Researcher: The target is a putative quinol monooxygenase from Streptococcus, possibly just one domain of it. The site is mostly β-sheet, taking in an edge strand, a hydrophobic face and nearby loops. We start from a 90-residue minibinder.

Target: MVSEHFGQFAAFTKDSFSERLVHTLVPEVTVEKAEQKAFPDASGLHLRLARVRVAQENAAAFKAIVAEEMATSVEVEAGVLALLAGRDSEDLSQWYFFEVYADESAYEKHCQSPHFKKYIEQSADLVLEKTLQVLTGETWFLQRSSFNSPPTLFSSQR

Starting binder: MEEKEVVLRFKDEDSSFEIRLTDNELSLTVDAPEDSLLGVFFSELAPIFEKVVSGGFKDPDEILEQIDDDSPAAAILRVLIRIMINELRQ

Co-folded model of the target and the binder:
Amino acid sequence: MVSEHFGQFAAFTKDSFSERLVHTLVPEVTVEKAEQKAFPDASGLHLRLARVRVAQENAAAFKAIVAEEMATSVEVEAGVLALLAGRDSEDLSQWYFFEVYADESAYEKHCQSPHFKKYIEQSADLVLEKTLQVLTGETWFLQRSSFNSPPTLFSSQR
Amino acid sequence: MEEKEVVLRFKDEDSSFEIRLTDNELSLTVDAPEDSLLGVFFSELAPIFEKVVSGGFKDPDEILEQIDDDSPAAAILRVLIRIMINELRQ
């Protein structure tokens, strides 16, 4: 049966930013796991967002540090799922990081890793400012026995 | 016939970011304060979502084929969508 494809896309639009900007990032480093096995519980996914200021003249050195750390992380840590580093195309000193971990424990292990500690040591004098936002993943399964029936929740809540 | 929807939501105290997936629908909802980093993340994902929704799909695996590598956020979105497809099919 061909159902009409219908998606609703809610753009974050807003004067909710005091300076409403549509950022365009210049990609610097992007790595992801090539194949994903099913995770036991997607509700534990851990999303980290960061804004980091690095002087533009140090961007190449910083990129090399970040590229090695991110590639190693995705390669050797089962719980590091995807990592992105990019720069604001209108401010090349402003870096953004978006990171997906299988859960909080995966992030904690990542922070104890030799490649993470090396990144911290190598970048210490290059990072001028850093802002973080951490979001915790929750997952629900809505299944209906008929159209418009109340959904049945199958995911656990924490 | 049953219709299953997987909802993946990321949240903190003041904001949320939610993806919903069925066999033929994909949606994204964001609620965040002005000064959060979530807005930048959303801005990187939004064009990808618009493309997928515009193109539509009959099988969720088609979403992965529509995510171009030329978007900075493509790697992140591919991982999230793979996880959601796996959940949808269980």

Modeller: The structures and every effect on binding come from computation, not experiment. The binder's first strand pairs with the target's edge strand, while its first and third helices cover the hydrophobic face.

Researcher: The first round is A46M+P72A. Binder Ala46 touches target Phe9, and Pro72 rests against target Leu25, Pro27 and Leu84. How does recognition change?

Modeller: Predicted recognition suffers, so the parent sequence stays. Met46 meets target Arg20 instead, and Ala72 keeps only Leu84. Lost hydrophobic contact may be the cost, though either mutation could be responsible.

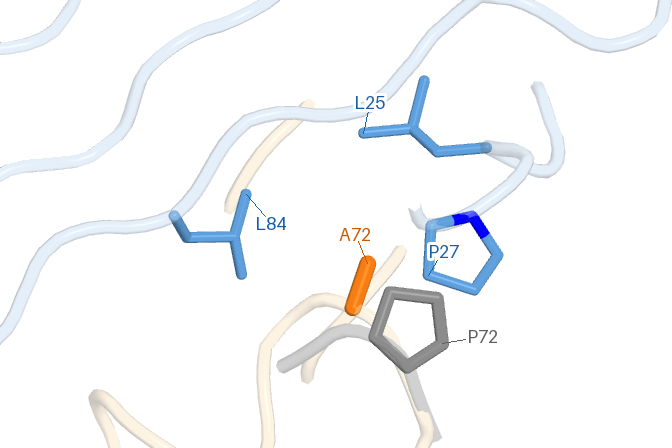
P72A beside target Leu25, Pro27 and Leu84, with the old side chain gray, the new one orange and target residues blue. Throughout, dashed lines are the polar contacts of just the one model drawn; the discussion ignores those that don't recur across predictions.

Researcher: Is A75G+N86K expected to enhance or reduce affinity? In the third helix, Ala75 contacts target Glu32, and Asn86 grazes target Gln36.

Modeller: It is expected to enhance it, and this becomes the parent sequence. The binder shifts, Gly75 makes little contact, and Lys86 forms a salt bridge with target Asp41 and a hydrogen bond to the Phe39 backbone. Those bonds plausibly help, but the mutations are not separated.

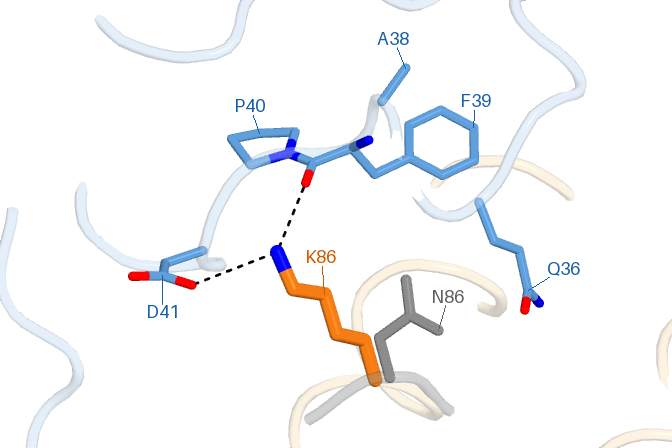
N86K with target Gln36, Phe39 and Asp41.

Researcher: Does V6S+V79I make a better or worse binder? Val6 brushes the target's edge strand, and Val79 sits against target Phe39, Leu81 and Ala82.

Modeller: Neither; predicted binding is comparable, and the parent sequence stays. Ser6 touches target Phe141, while Ile79 keeps valine's partners and adds Lys33. The pocket seems to accept a slightly larger branched side chain.

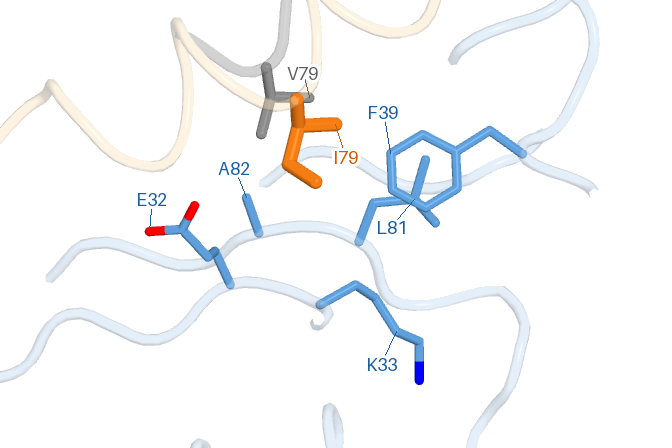
V79I with target Lys33, Phe39, Leu81 and Ala82.

Researcher: What happens to binding with E3Y+V79L? Val79 has those same partners, and Glu3 holds target Arg144 through both backbone and salt bridge.

Modeller: Predicted binding decreases, so neither is kept. Tyr3 merely lies against Arg144, and Leu79 trades target Ala82 for Val100 as the binder moves. Losing Glu3's bonds is a likely cost, though leucine's shape may contribute.

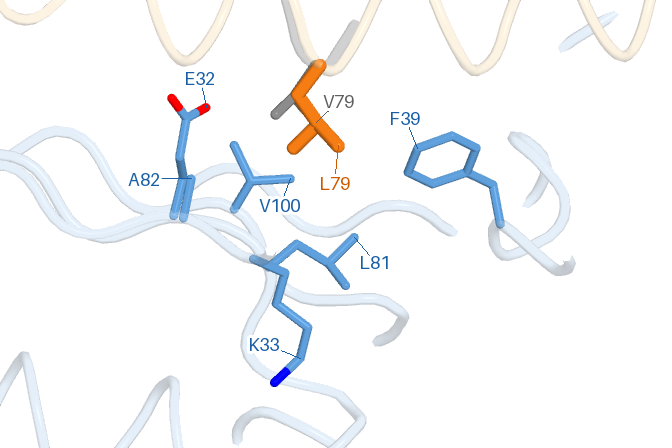
V79L with target Phe39, Leu81, Ala82 and Val100.

Researcher: How does K11M+E34L+V79A+I83F affect recognition? Lys11 forms a salt bridge with target Glu138, and Glu34 skims target Arg20 and Leu21. Val79 and Ile83 share target Phe39, with Ile83 also reaching Ala42 and Leu45.

Modeller: Modelled recognition is essentially the same, and the parent sequence stays. Met11 loses the bridge, and Leu34 settles against target Glu4, Arg20 and Leu21. Ala79 keeps only Phe39, while Phe83 adds target Pro40 and Thr139, perhaps compensating for its smaller neighbour.

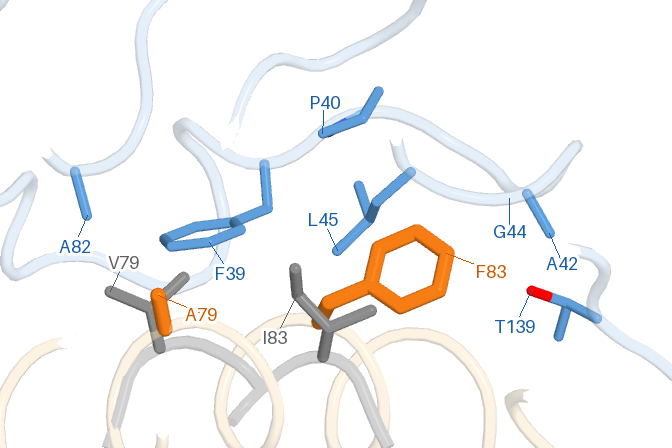
I83F and V79A with target Phe39, Pro40, Ala42, Leu45 and Thr139.

Researcher: Should V7I+D35G raise or lower affinity? Val7 pairs with and leans on target Trp140, while Asp35 hardly reaches target Arg51.

Modeller: Neither is expected, so they are dropped. Ile7 keeps the pairing and adds target Leu142, and Gly35 remains peripheral. The backbone bond probably matters more than the added carbon.

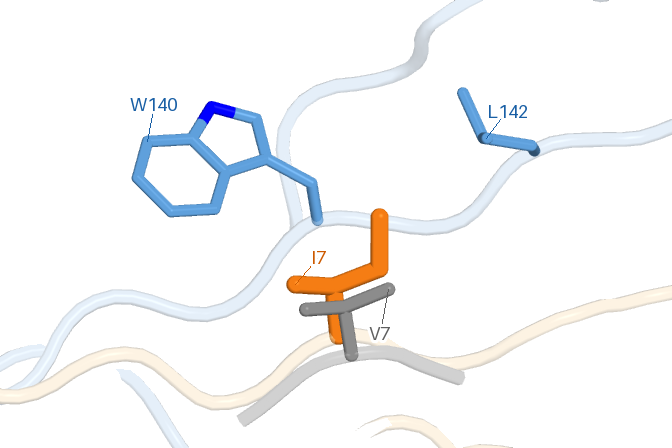
V7I with target Trp140 and Leu142.

Researcher: Is the binder better or worse with D14E+E44R+L80R+E87M? Asp14 has no stable partner, and Leu80 lightly touches target Leu45 and Val100. Glu44 and Glu87 hydrogen-bond to the target backbone at Leu25 and Ala42, respectively.

Modeller: It is predicted to be far worse, and all four are discarded. No reliable bound arrangement emerges, so the new contacts are unknown. Arg80 would put charge beside a hydrophobic surface, which is one possible cause.

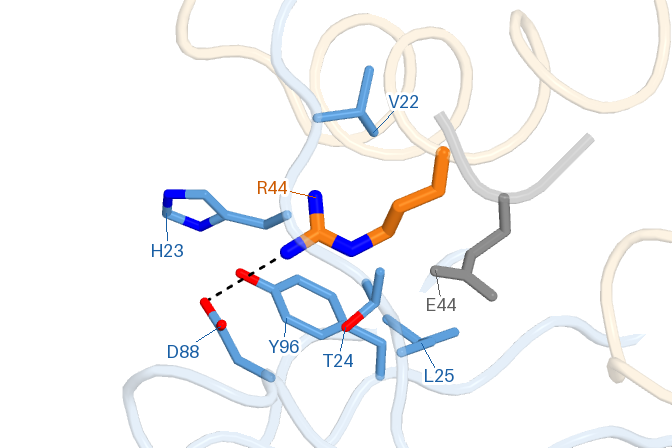
E44R with target Leu25, Asp88 and Tyr96.

Researcher: What does K4F+F41Y do to binding? Lys4 lies on target Phe141, and Phe41 on target Leu49 and Phe98.

Modeller: Predicted binding falls sharply, and the parent sequence stays. The binder cannot be placed with confidence. Burying tyrosine's hydroxyl among hydrophobic residues could be costly, but K4F may also be to blame.

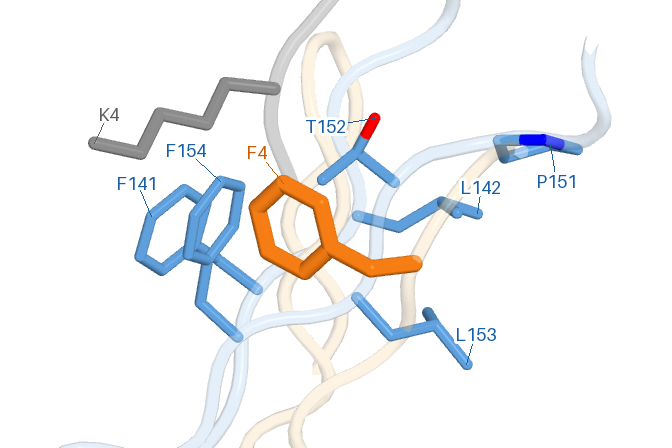
K4F, laid onto the earlier design's pose, with target Phe141 and Leu142.

Researcher: How does recognition respond to E3K+R9M+E50D+V79R? Glu3 bridges to target Arg144, Arg9 lies on target Trp140, Glu50 has no lasting contact, and Val79 occupies the target's Phe39 pocket.

Modeller: Predicted recognition suffers badly, so none is kept. Met9 preserves arginine's contacts, and Asp50 gains a salt bridge with target Lys14. Arg79 bridges to target Glu32 but gives up the pocket, Lys3 cannot bridge to Arg144, and binder Lys86 loses its bridge to Asp41. The new charge pairs apparently cannot repay those losses.

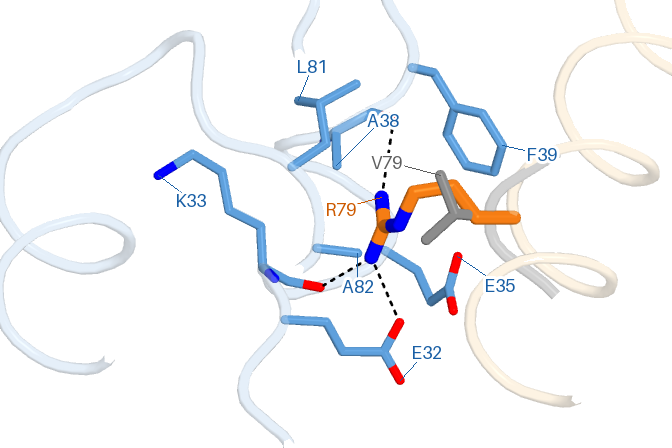
V79R with target Glu32, Phe39, Leu81 and Ala82.

Researcher: Would E2P+D31K enhance or reduce affinity? Glu2 just brushes target Gln143, and Asp31 has no regular partner.

Modeller: It is expected to do neither, and the parent sequence stays. Pro2 makes no lasting contact, and Lys31 only skims target Ser16. Both seem too peripheral to matter much.

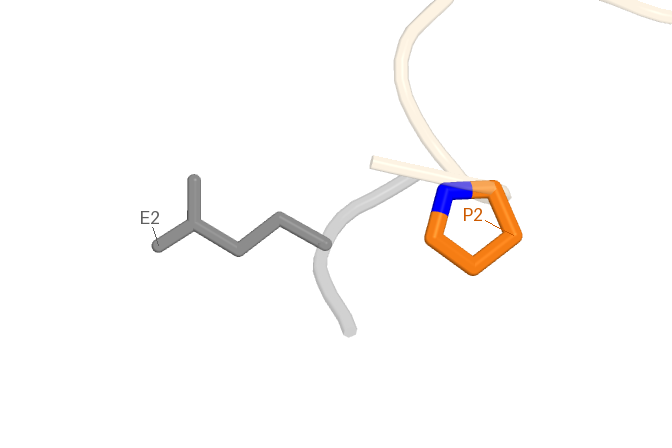
E2P, with the old binder laid onto the new pose and no target residue near enough to draw.

Researcher: Does F10Y+D14V+E87I+Q90R give a better or worse binder? Phe10 nestles among target Leu45, Leu47, Leu135 and Gly137. Asp14 is free, Glu87 bonds to target Ala42, and Gln90 grazes target Asp41.

Modeller: A much worse one is predicted, so these are dropped. Tyr10 loses both Leu45 and Leu47, and two backbone bonds to the target's edge strand disappear. Val14 stays free, Ile87 loses its hydrogen bond, and Arg90 bridges to Asp41. The hydroxyl may disrupt the pocket and loosen the pairing, although it is not tested alone.

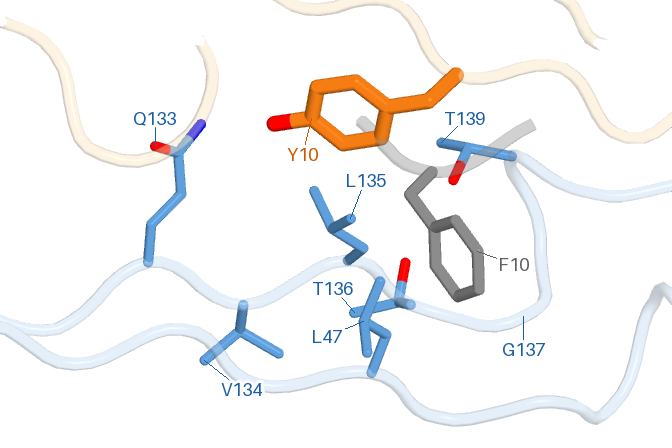
F10Y with target Leu47, Leu135, Gly137 and Thr139.

Researcher: What happens to binding with K11S+E44K? Lys11 bridges to target Glu138, and Glu44 touches target Leu25 and bonds to its backbone.

Modeller: Predicted binding stays put, as does the parent sequence. Ser11 loses the bridge but keeps its backbone bond to target Thr136. Lys44 swaps its hydrogen bond for a bridge to target Asp88, so positive charge here probably doesn't by itself explain the earlier E44R round.

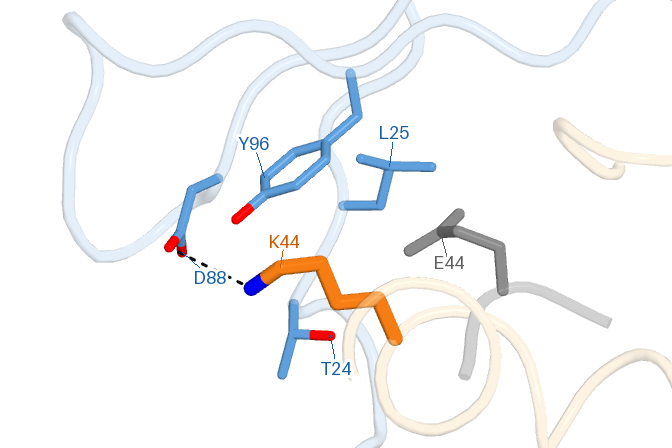
E44K, with the old binder laid onto the new pose, beside target Leu25, Asp88 and Tyr96.

Researcher: What does V7G+L8M+L26A+F42W do to recognition? Val7 rests on target Trp140, Leu8 on target Leu45, and Phe42 on target Phe6 and Phe17. Leu26 has no consistent contact.

Modeller: Computed recognition looks unchanged, and none is carried forward. Gly7 retains the backbone pairing, Met8 adds target Ala42, and Ala26 makes only glancing contacts. Trp42 meets target Phe12, Lys14 and Phe17. Small gains and losses may cancel.

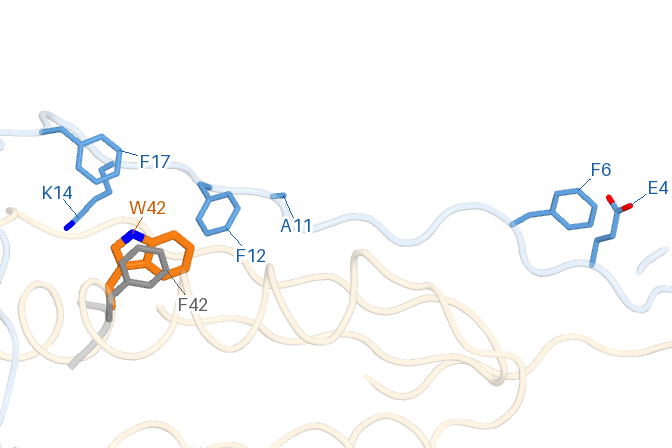
F42W with target Phe6, Phe12, Lys14 and Phe17.

Researcher: Is L38Q+F49M expected to raise or lower affinity? Leu38 contacts target Leu49 and Leu135 and bonds through its backbone to Gln133. Binder Phe49 has no steady partner.

Modeller: Neither is expected, so the parent sequence stays. Gln38 lies against Leu49 and Gln133 without that bond, and Met49 remains unengaged. The binder shifts and gains contacts with target Leu47, which may offset the losses.

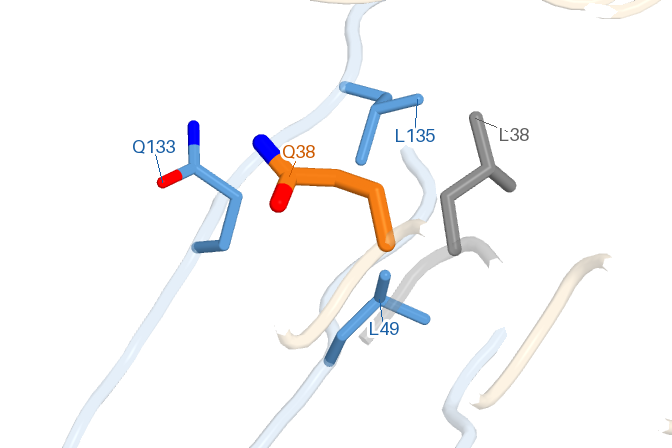
L38Q with target Leu49, Gln133 and Leu135.

Researcher: Is the binder better or worse with E3I+L8V+K11R+I83E? Glu3 and Lys11 bridge to target Arg144 and Glu138, respectively. Leu8 and Ile83 share target Leu45, and Ile83 also covers Phe39 and Ala42.

Modeller: It is predicted to be far worse, and nothing is kept. Arg11 preserves its bridge, but Ile3 cannot, and Val8 loses Leu45. Glu83 keeps only Ala42, while binder Lys86 loses its bridge to Asp41. Acid in this hydrophobic patch is a likely contributor.

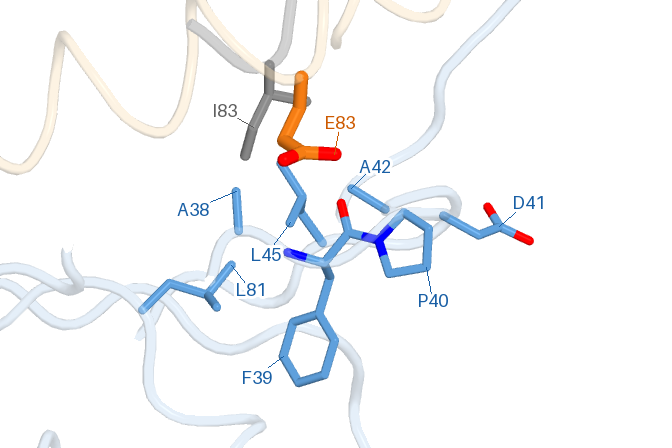
I83E with target Phe39, Asp41, Ala42 and Leu45.

Researcher: How does binding change with D31M+G75T? Asp31 is unengaged, and Gly75 only just reaches target Glu32 and Ala82.

Modeller: Predicted binding drops steeply, so the parent sequence stays. Met31 finds no partner, but Thr75 presses against target Thr30, Glu32 and Leu84, and binder Val79 loses Phe39 and Leu81. The branched side chain probably props the helix away from the target.

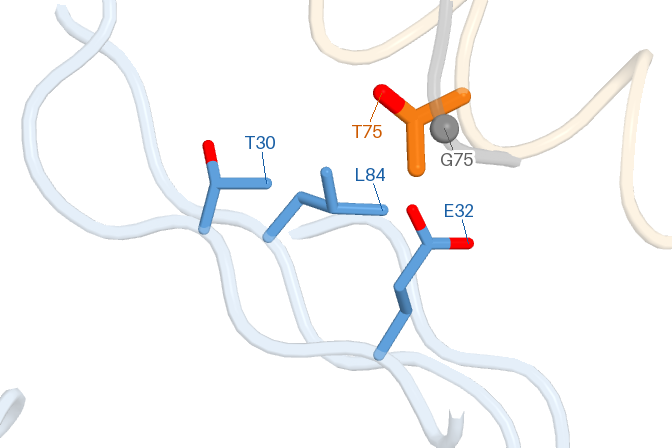
G75T with target Thr30, Glu32 and Leu84.

Researcher: How does K11S+V30A+S43E+P47K affect recognition? Lys11 bridges to target Glu138, Ser43 bonds to the backbone of target Leu21, and Val30 and Pro47 have no stable contacts.

Modeller: Predicted recognition improves, making this the parent sequence. Ser11 keeps only its backbone bond, and the other three barely reach the target. Elsewhere, binder Phe41 gains target Leu47, and Arg82 bridges to target Glu32. Replacing proline might steady the first helix, but the contacts don't settle the cause.

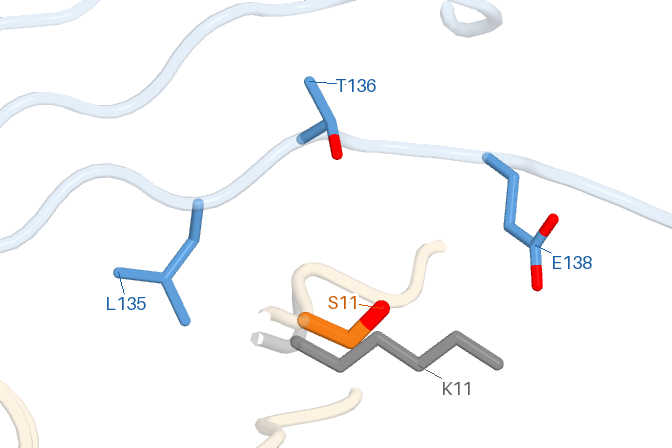
K11S with target Leu135, Thr136 and Glu138.

Researcher: Which design is best overall, and what does this target want?

Modeller: That last one, carrying A75G+N86K and K11S+V30A+S43E+P47K, has better predicted binding than the start and a confidently modelled interface.

Final binder: MEEKEVVLRFSDEDSSFEIRLTDNELSLTADAPEDSLLGVFFEELAKIFEKVVSGGFKDPDEILEQIDDDSPAAGILRVLIRIMIKELRQ

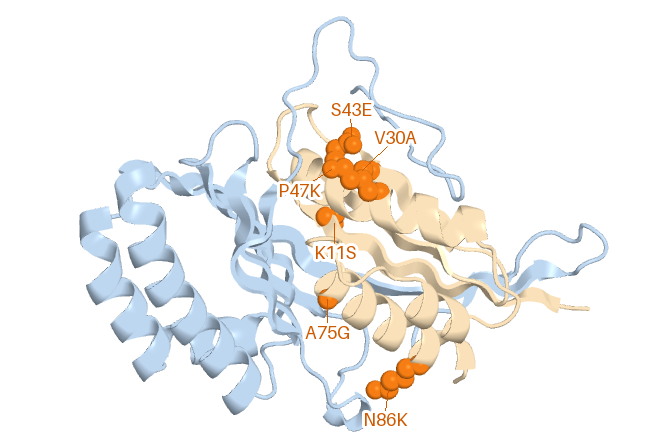
The final complex, with the target pale blue, the binder pale orange and side chains that differ from the start as orange spheres.

Modeller: The predictions favor unbroken backbone pairing from binder positions 3 to 11 along target Arg144 to Thr136. Side chains at 7 and 11 can vary, while every round replacing Glu3 fares worse. They favor hydrophobic binder residues on the sheet face: Phe10 by target Leu45, Leu47 and Leu135, Leu37 and Phe41 by target Leu49, and Pro72 and Ile76 by target Leu84. Near target Phe39, they favor valine or isoleucine at 79 and a sizeable hydrophobic residue at 83.

At the rim, they favor binder Arg78 and Arg82 facing target Glu32, Lys86 facing target Asp41, and Glu87 bonding to target Ala42, with glycine at 75 allowing a close approach. They argue against bulk at 75, charge at 79, 80 or 83, and tyrosine at 10 or 41, though each warning comes from mutations made in combination.